# Reading a nanobody interface with a DUF3331 protein

The target, a DUF3331 domain-containing protein from Burkholderiaceae: MQTLAPAANGMRITILESSGDRLLVRWVESGKCHFGEQRWRLGIASRSGTCALSGQYIRRGQMVYRPAERPRPPNHTAMIAPEALAQRL

The starting binder, a 117-residue nanobody: DVQLVESGGGVVQPGGSLRLSCVASGYTSNLGVYGWYRQAPGKEREKVAHIITPRYRYYADSAKGRFTISRDESKNTVYLQMNSLRPEDTAAYYCRALNVATDRSYWGQGTLVTVSS

Structure prediction before any mutation:
């Protein structure tokens, strides 16, 4: 399994591991950034937006996974809704 | 490559409690979502609860307020604490885990819960 969704427009996201409140994410965004293994953590959405995996709406204040790397990465505003993981269950 | 083994089922009186355990073994690093399902005789299997993280849990209406799903990652174990049990909770209970990297899911073989006077 390589790409979940949305794969269009040169963006590919793969969940490599999930443990506790943490994800290990492979993030490939053509022409912008590439992380073979990027740590993400569960936190609170500071603004509204869309889930990078499912495209679903995310409301400010909702629990979401966000990149937790230092220094702050180019994709620091990206969010993954936990529901996007559970929809396959 | 992944095995799930449930335990903790048994016979209990109405109003009683049981704690089910599901131990995952094999390649478990990508098992990001765990669920408990149940199937009563003559009925369809239904989800009871699922857990993604300690802070993100889902419960079916039939389980809310009575059942608690939890996860101990150091032991690769997921629990279902069932309180205030009723005869309609009688069922085989199954653990299910999802590999979030491949979308493949795995089922345990189940543990029987009987609630009767």
């Amino acid at each position: 399994m390589q790409t979940l969704a949305p794969a269009a427009n040169g963006m590919r996201i793969t969940i490599l591991e999930s443990s506790g409140d943490r994800l290990l994410v492979r993030w490939v965004e053509s022409g912008k950034c590439h992380f073979g293994e990027q740590r993400w953590r569960l936190g609170i959405a500071s603004r509204s937006g869309t889930c990078a995996l499912s495209g679903q709406y995310i409301r400010r204040g909702q629990m979401v996974y966000r990149p937790a790397e230092r220094p702050r990465p180019p994709n620091h505003t990206a969010m993954i809704a936990p529901e996007a993981l559970a929809q396959r269950l | 490559d992944v095995q799930l083994v449930e335990s903790g089922g048994g016979v209990v009186q109405p109003g009683g409690s049981l704690r089910l355990s599901c131990v995952a073994s094999g390649y478990t690093s990508n098992l990001g979502v765990y669920g408990w399902y149940r199937q009563a005789p003559g009925k369809e299997r239904e989800k009871v609860a699922h857990i993604i993280t300690p802070r993100y849990r889902y419960y079916a209406d039939s389980a809310k307020g009575r059942f608690t799903i939890s996860r101990d990652e150091s032991k690769n174990t997921v629990y279902l604490q069932m309180n205030s049990l009723r005869p309609e909770d009688t069922a085989a209970y199954y653990c299910r885990a999802l590999n979030v990297a491949t979308d493949r899911s795995y089922w345990g073989q189940g543990t029987l819960v009987t609630v009767s006077s």

The target site combines strand residues (Ile15 to Ser19, Leu23, Leu42, Met63, Tyr65), a loop at Gly20 and Asp21, and a helix carrying Pro82, Glu83, Leu85, Ala86 and Arg88, followed by Leu89. Every structure and outcome here comes from a prediction model, with nothing measured in an assay.

Nanobody numbering is sequential. Mutations are always in the binder, and each mutant is compared with the template, the best design so far.

## The CDR loops across the site

What happens with Arg55→His + Leu98→Ile? In CDR2, Arg55 forms a salt bridge with target Asp21 and rests on Met63; in CDR3, Leu98 lies against target Arg88.

Prediction: The pair is computed to be unfavorable, with no reliable pose. Shorter, mostly neutral histidine probably cannot keep the salt bridge, though isoleucine may share the blame.

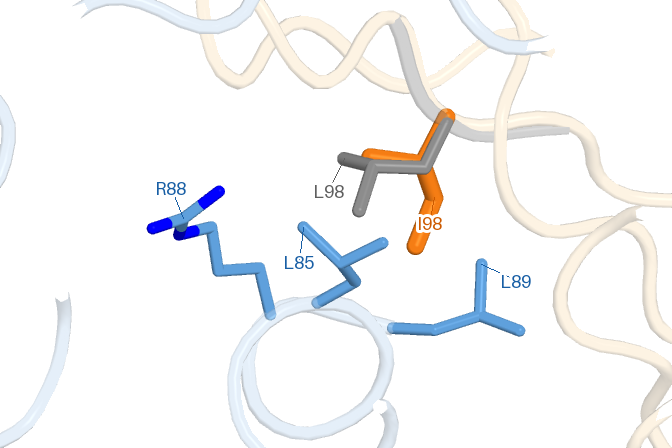
Leu98→Ile, overlaid on the template's pose near Leu85, Arg88 and Leu89, with the old side chain gray, the new one orange and target residues blue. Here and below, any dashes link polar atoms that lie close in one sampled model; the text counts only contacts that most of the models share.

How about Val33→Ile + Ile52→Leu? Val33 in CDR1 contacts target Leu85, Ala86 and Leu89, while Ile52 in CDR2 meets Pro82.

Prediction: The exchange is predicted to be neutral, so the template stays. Both new residues keep the same partners, suggesting that this greasy helix face accepts similar aliphatic shapes.

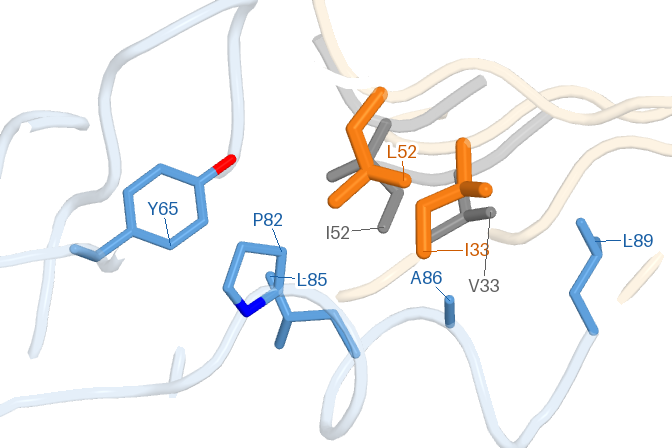
Val33→Ile + Ile52→Leu beside target Pro82, Leu85, Ala86 and Leu89.

What does CDR1 make of Asn30→Tyr + Gly35→Tyr? Asn30 hydrogen-bonds to the target's Leu16 backbone, and Gly35 only grazes Leu89.

Prediction: Computed binding goes down, and the model cannot place the binder confidently. Losing the amide or crowding glycine's space with a ring could each be responsible.

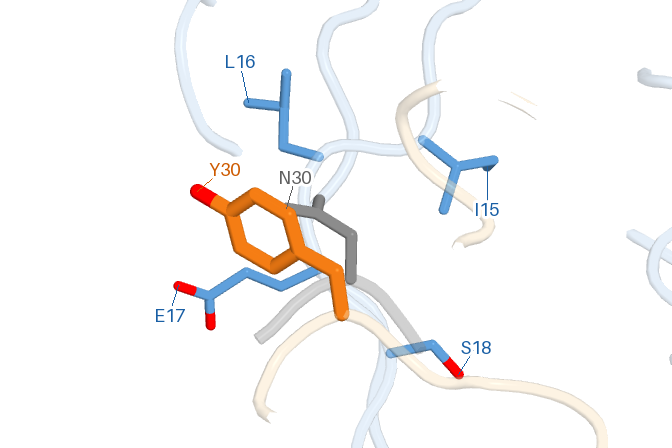
Asn30→Tyr next to target Ile15 through Ser18.

And Ile52→Leu + Tyr56→Ala? Both original CDR2 residues touch target Pro82, and Tyr56 also packs against and hydrogen-bonds to Glu83.

Prediction: This mutant comes out behind, its pose uncertain. Since Leu52 is tolerated alongside Ile33, the likelier cause is the loss of tyrosine's ring and hydroxyl.

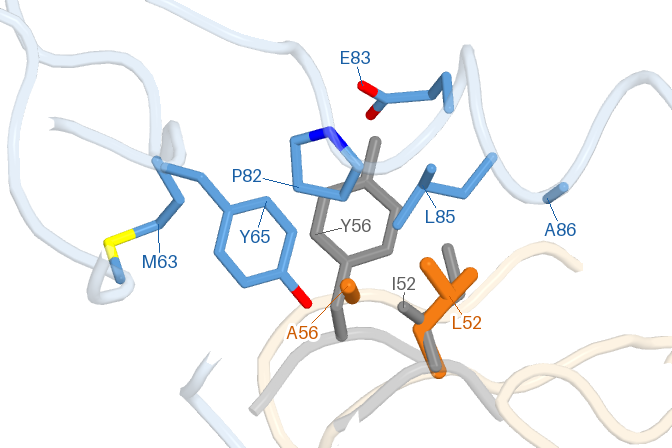
Ile52→Leu + Tyr56→Ala near target Pro82, Glu83 and Leu85.

What follows from Gly32→Phe alone? This CDR1 glycine merely brushes target Ser18.

Prediction: The mutation is computed to be favorable and enters the template. Phe32 makes no persistent target contact, but binder Asn30 trades its Leu16 bond for a backbone-to-backbone bond with Ser18, and binder Leu31 reaches Glu17. The ring may act indirectly, by reseating CDR1.

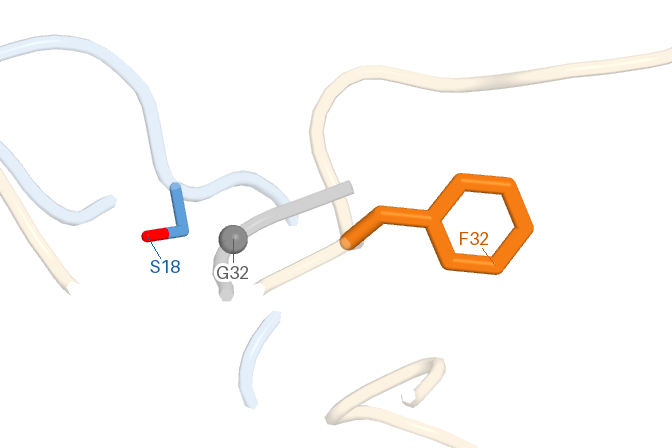
Gly32→Phe beside target Ser18.

## CDR2 between the helix and the Gly20 loop

How does His50→Phe + Tyr56→Val fare? His50 lies on target Ala86 and Leu89. Tyr56 now covers Met63, Pro82 and Glu83, keeping its hydrogen bond.

Prediction: The mutant is inferior by the score and has no dependable pose. Valine lacks tyrosine's reach and hydroxyl, a plausible cause, although Phe50 is not tested separately.

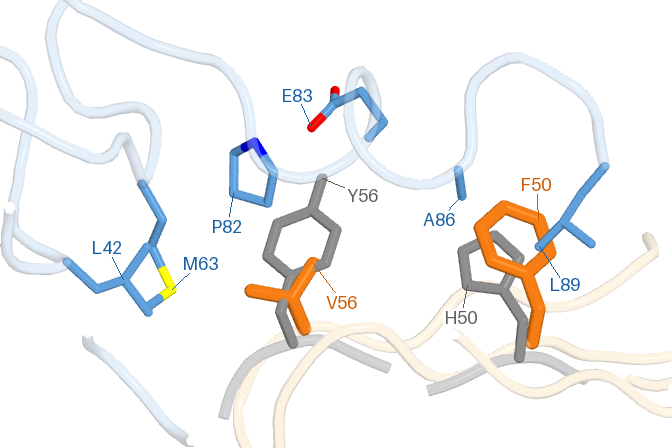
His50→Phe + Tyr56→Val near target Met63, Pro82, Glu83, Ala86 and Leu89.

What about Ile52→Val + Thr53→Gly? Here Ile52 touches target Pro82, Leu85 and Ala86, while Thr53 sits on Gly20 and hydrogen-bonds to Asp21.

Prediction: Computed binding goes up sharply, and both mutations join the template. Val52 retains Pro82 and Leu85; Gly53 hardly meets Gly20. In CDR1, Phe32 now packs against target Ser18, and Asn30 bonds to that serine's side chain and backbone. A slimmer CDR2 may let the binder settle closer, but the credit belongs to the pair.

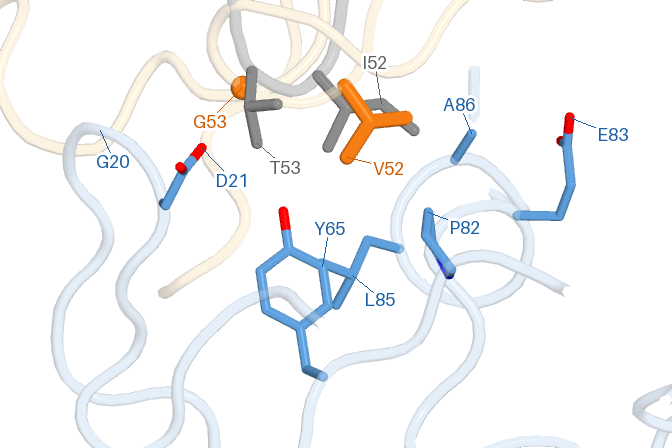
Ile52→Val + Thr53→Gly near target Gly20, Asp21, Pro82 and Leu85.

Where does Tyr56→Arg lead? The tyrosine still spans target Met63, Pro82 and Glu83, bonding to the glutamate.

Prediction: It is predicted to be strongly deleterious, and no convincing pose emerges. Arginine could in principle pair with Glu83, but charge apparently cannot replace a flat ring over methionine and proline. This single mutation shows that Tyr56 itself matters.

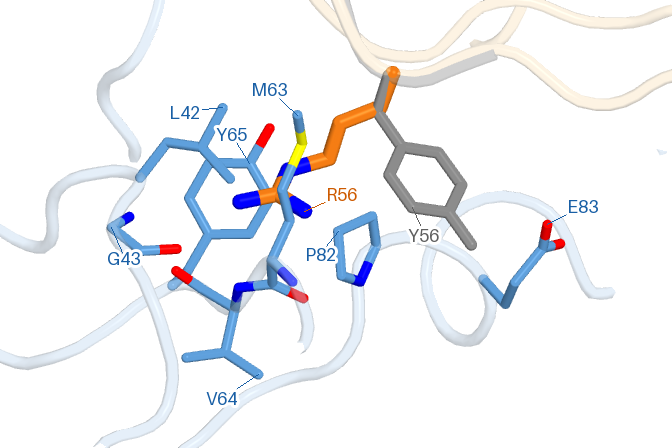
Tyr56→Arg, overlaid on the template's pose near target Met63, Pro82 and Glu83.

What comes of Gly53→Ala + Leu98→Pro? Gly53 skims target Gly20, and Leu98 now only lightly touches Leu85, Ala86, Arg88 and Leu89.

Prediction: The mutant falls far behind, without a settled pose. Proline may distort CDR3, or a methyl group may disturb the CDR2 turn.

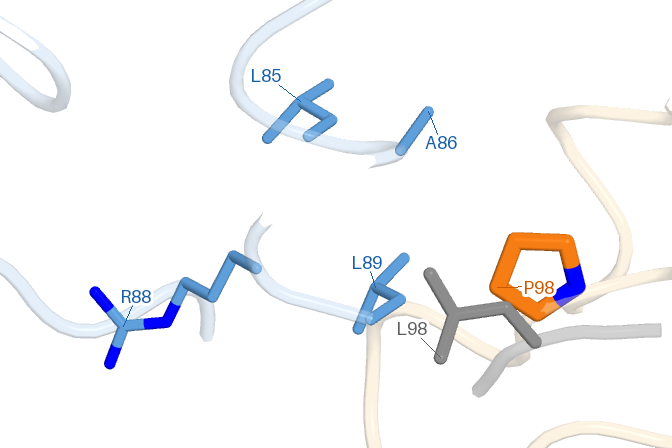
Leu98→Pro near target Leu85, Ala86, Arg88 and Leu89.

And Gly53→Leu + Ala97→Gln? These small residues make only glancing contact, with target Gly20 and Leu89 respectively.

Prediction: The combination is computed to be highly unfavorable, and the binder's placement is unresolved. Either larger side chain might crowd its surroundings; light contact need not mean spare room.

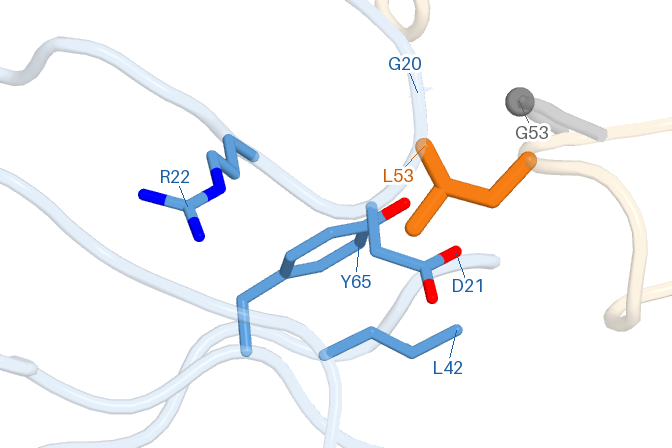
Gly53→Leu, overlaid on the template's pose near target Gly20, Asp21, Leu42 and Tyr65.

What do two amides do in Gly53→Asn + Tyr56→Asn? They replace the glycine by target Gly20 and the ring on Met63, Pro82 and Glu83.

Prediction: Computed binding drops steeply. Asn53 gains a hydrogen bond to target Tyr65, but Asn56 keeps only Pro82, and binder Phe32 leaves Ser18. The new bond probably cannot repay those losses.

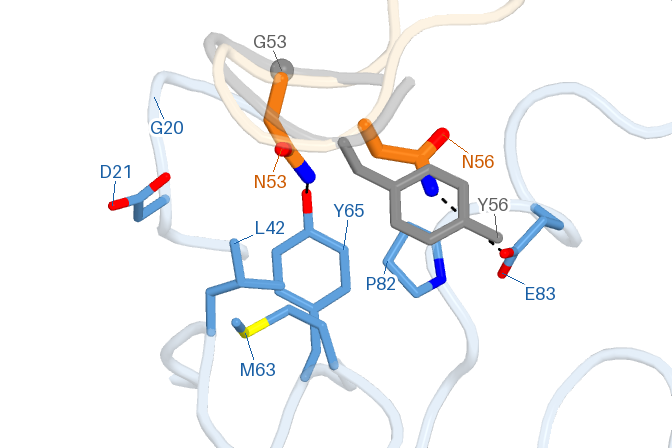
Gly53→Asn + Tyr56→Asn among target Gly20, Met63, Tyr65, Pro82 and Glu83.

## The groove between strand and helix, and its rim

How does Phe32→Gln + His50→Trp compare? In this template, Phe32 nestles among target Ser18, Ser19, Leu23, Tyr65 and Leu85. His50 bonds to Glu83 and touches Ala86 and Leu89.

Prediction: The mutant is far inferior by the score. Gln32 hydrogen-bonds to Ser18, Tyr65 and the Gly20 backbone but abandons both leucines, while Trp50 keeps only Ala86. Polar bonds seem a poor substitute for hydrophobic filling, though the lost Glu83 bond may matter too.

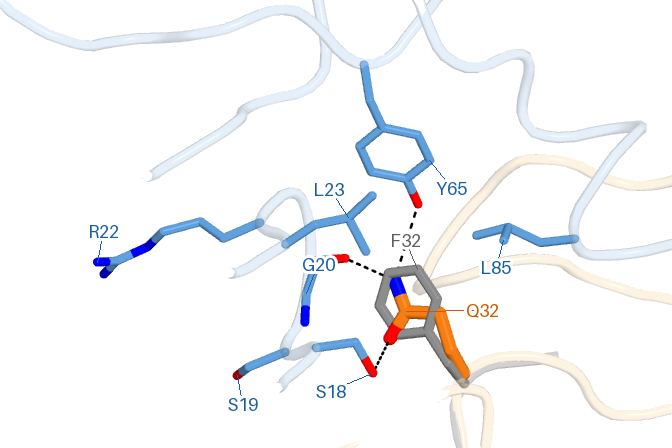
Phe32→Gln among target Ser18, Gly20, Leu23, Tyr65 and Leu85.

What is the effect of Pro54→Ser + Val100→Glu? Pro54 in CDR2 rests on target Gly20; Val100 in CDR3 lies loosely by Ile15, Ser18 and Leu85.

Prediction: The pair is predicted to be strongly deleterious, even though Ser54 hydrogen-bonds to both Gly20 and Asp21. Glu100 presses against Leu85, and the cost of putting a charge in that nonpolar spot may outweigh the added bonds.

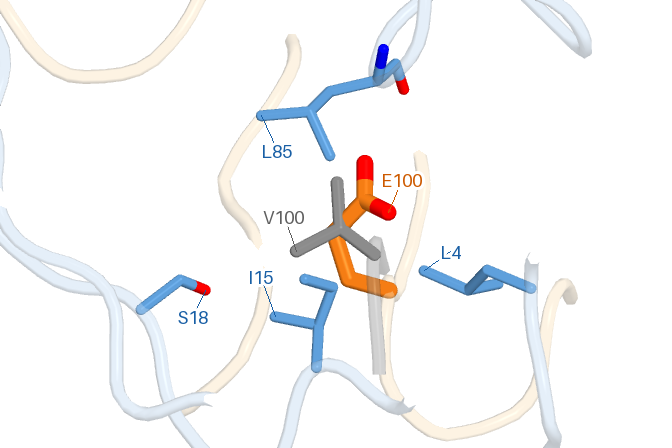
Val100→Glu near target Ile15, Ser18 and Leu85.

What about Tyr34→Gly + Leu98→Met? Tyr34 in CDR1 just reaches target Leu89, and Leu98 lightly contacts the helix end.

Prediction: Computed binding goes far down, with no trustworthy pose. Such faint contacts do not explain it; perhaps Tyr34 supports the nanobody's own loops.

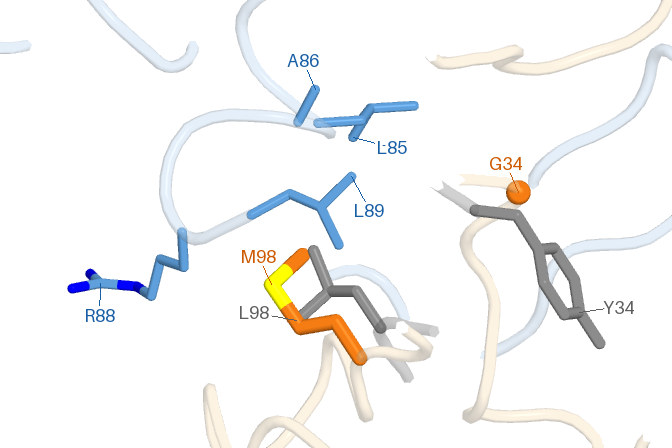
Tyr34→Gly + Leu98→Met, overlaid on the template's pose near target Leu85, Ala86, Arg88 and Leu89.

How does Pro54→Lys + Val100→Leu turn out? Again the proline lies on target Gly20, and the valine grazes Ile15, Ser18 and Leu85.

Prediction: The mutant comes out about level, leaving the template unchanged. Lys54 makes a backbone bond with Gly20, and Leu100 packs against all three of valine's neighbors. This tolerance fits the idea that glutamate's charge causes the earlier drop, without proving it.

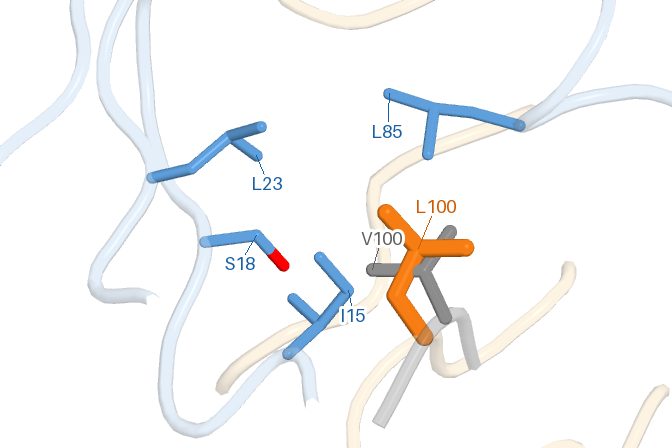
Val100→Leu near target Ile15, Ser18, Leu23 and Leu85.

And what of Pro54→Asn + Tyr58→Gly in CDR2? Pro54 contacts target Gly20, while Tyr58 only skirts Glu83.

Prediction: The pair is predicted to be beneficial and is carried forward. Asn54 stays on Gly20 and bonds to Asp21 through its backbone, which offers an NH that proline lacks. Gly58 has no lasting target contact, but binder Val52 gains Tyr65 and Ala86. CDR2 may fit more closely, though Ser54 makes a similar bond in a losing mutant, and neither mutation is isolated.

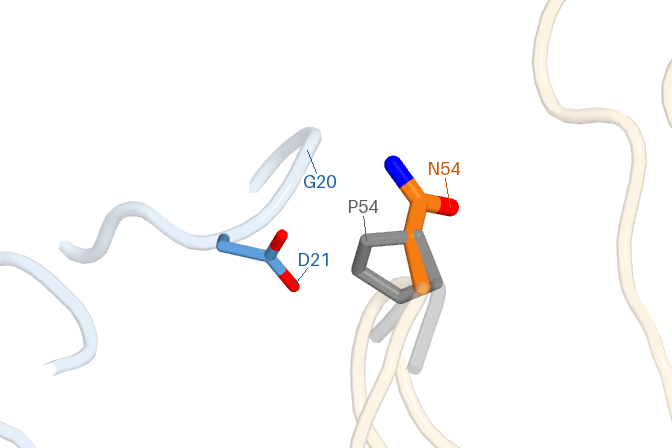
Pro54→Asn beside target Gly20 and Asp21.

## The whole interface

The best design carries Gly32→Phe + Ile52→Val + Thr53→Gly + Pro54→Asn + Tyr58→Gly. It is far superior to the start by the score, with a confidently predicted interface.

Its sequence: DVQLVESGGGVVQPGGSLRLSCVASGYTSNLFVYGWYRQAPGKEREKVAHIVGNRYRGYADSAKGRFTISRDESKNTVYLQMNSLRPEDTAAYYCRALNVATDRSYWGQGTLVTVSS

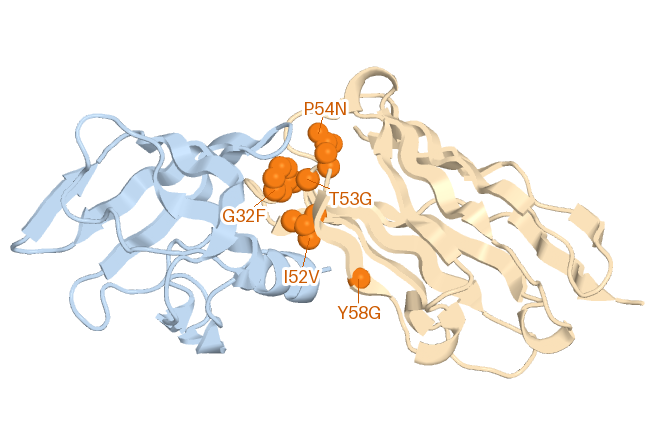
The final complex, with the target pale blue, the binder pale orange and side chains that differ from the start as orange spheres.

So what does this target want? The predictions favor aromatics at two binder positions: Phe32, among target Ser18, Leu23, Tyr65 and Leu85, and Tyr56, covering Met63 and Pro82 while bonding to Glu83. They favor aliphatic residues at binder 33, 52, 98 and 100, facing the helix, Leu89 and Ile15. Around these, the favored design has Asn30 bonding to the target's Ser18 backbone, His50 to Glu83, and Arg55 and the Asn54 backbone to Asp21.

The clearest thing to avoid is replacing Tyr56. The predictions also discourage enlarging Gly53, making position 32 polar, putting an acid at 100, and altering Tyr34 or Leu98, although these lessons rest on paired mutations. Extra hydrogen bonds alone do not raise computed binding here, and they appear to serve best when the hydrophobic fit is preserved.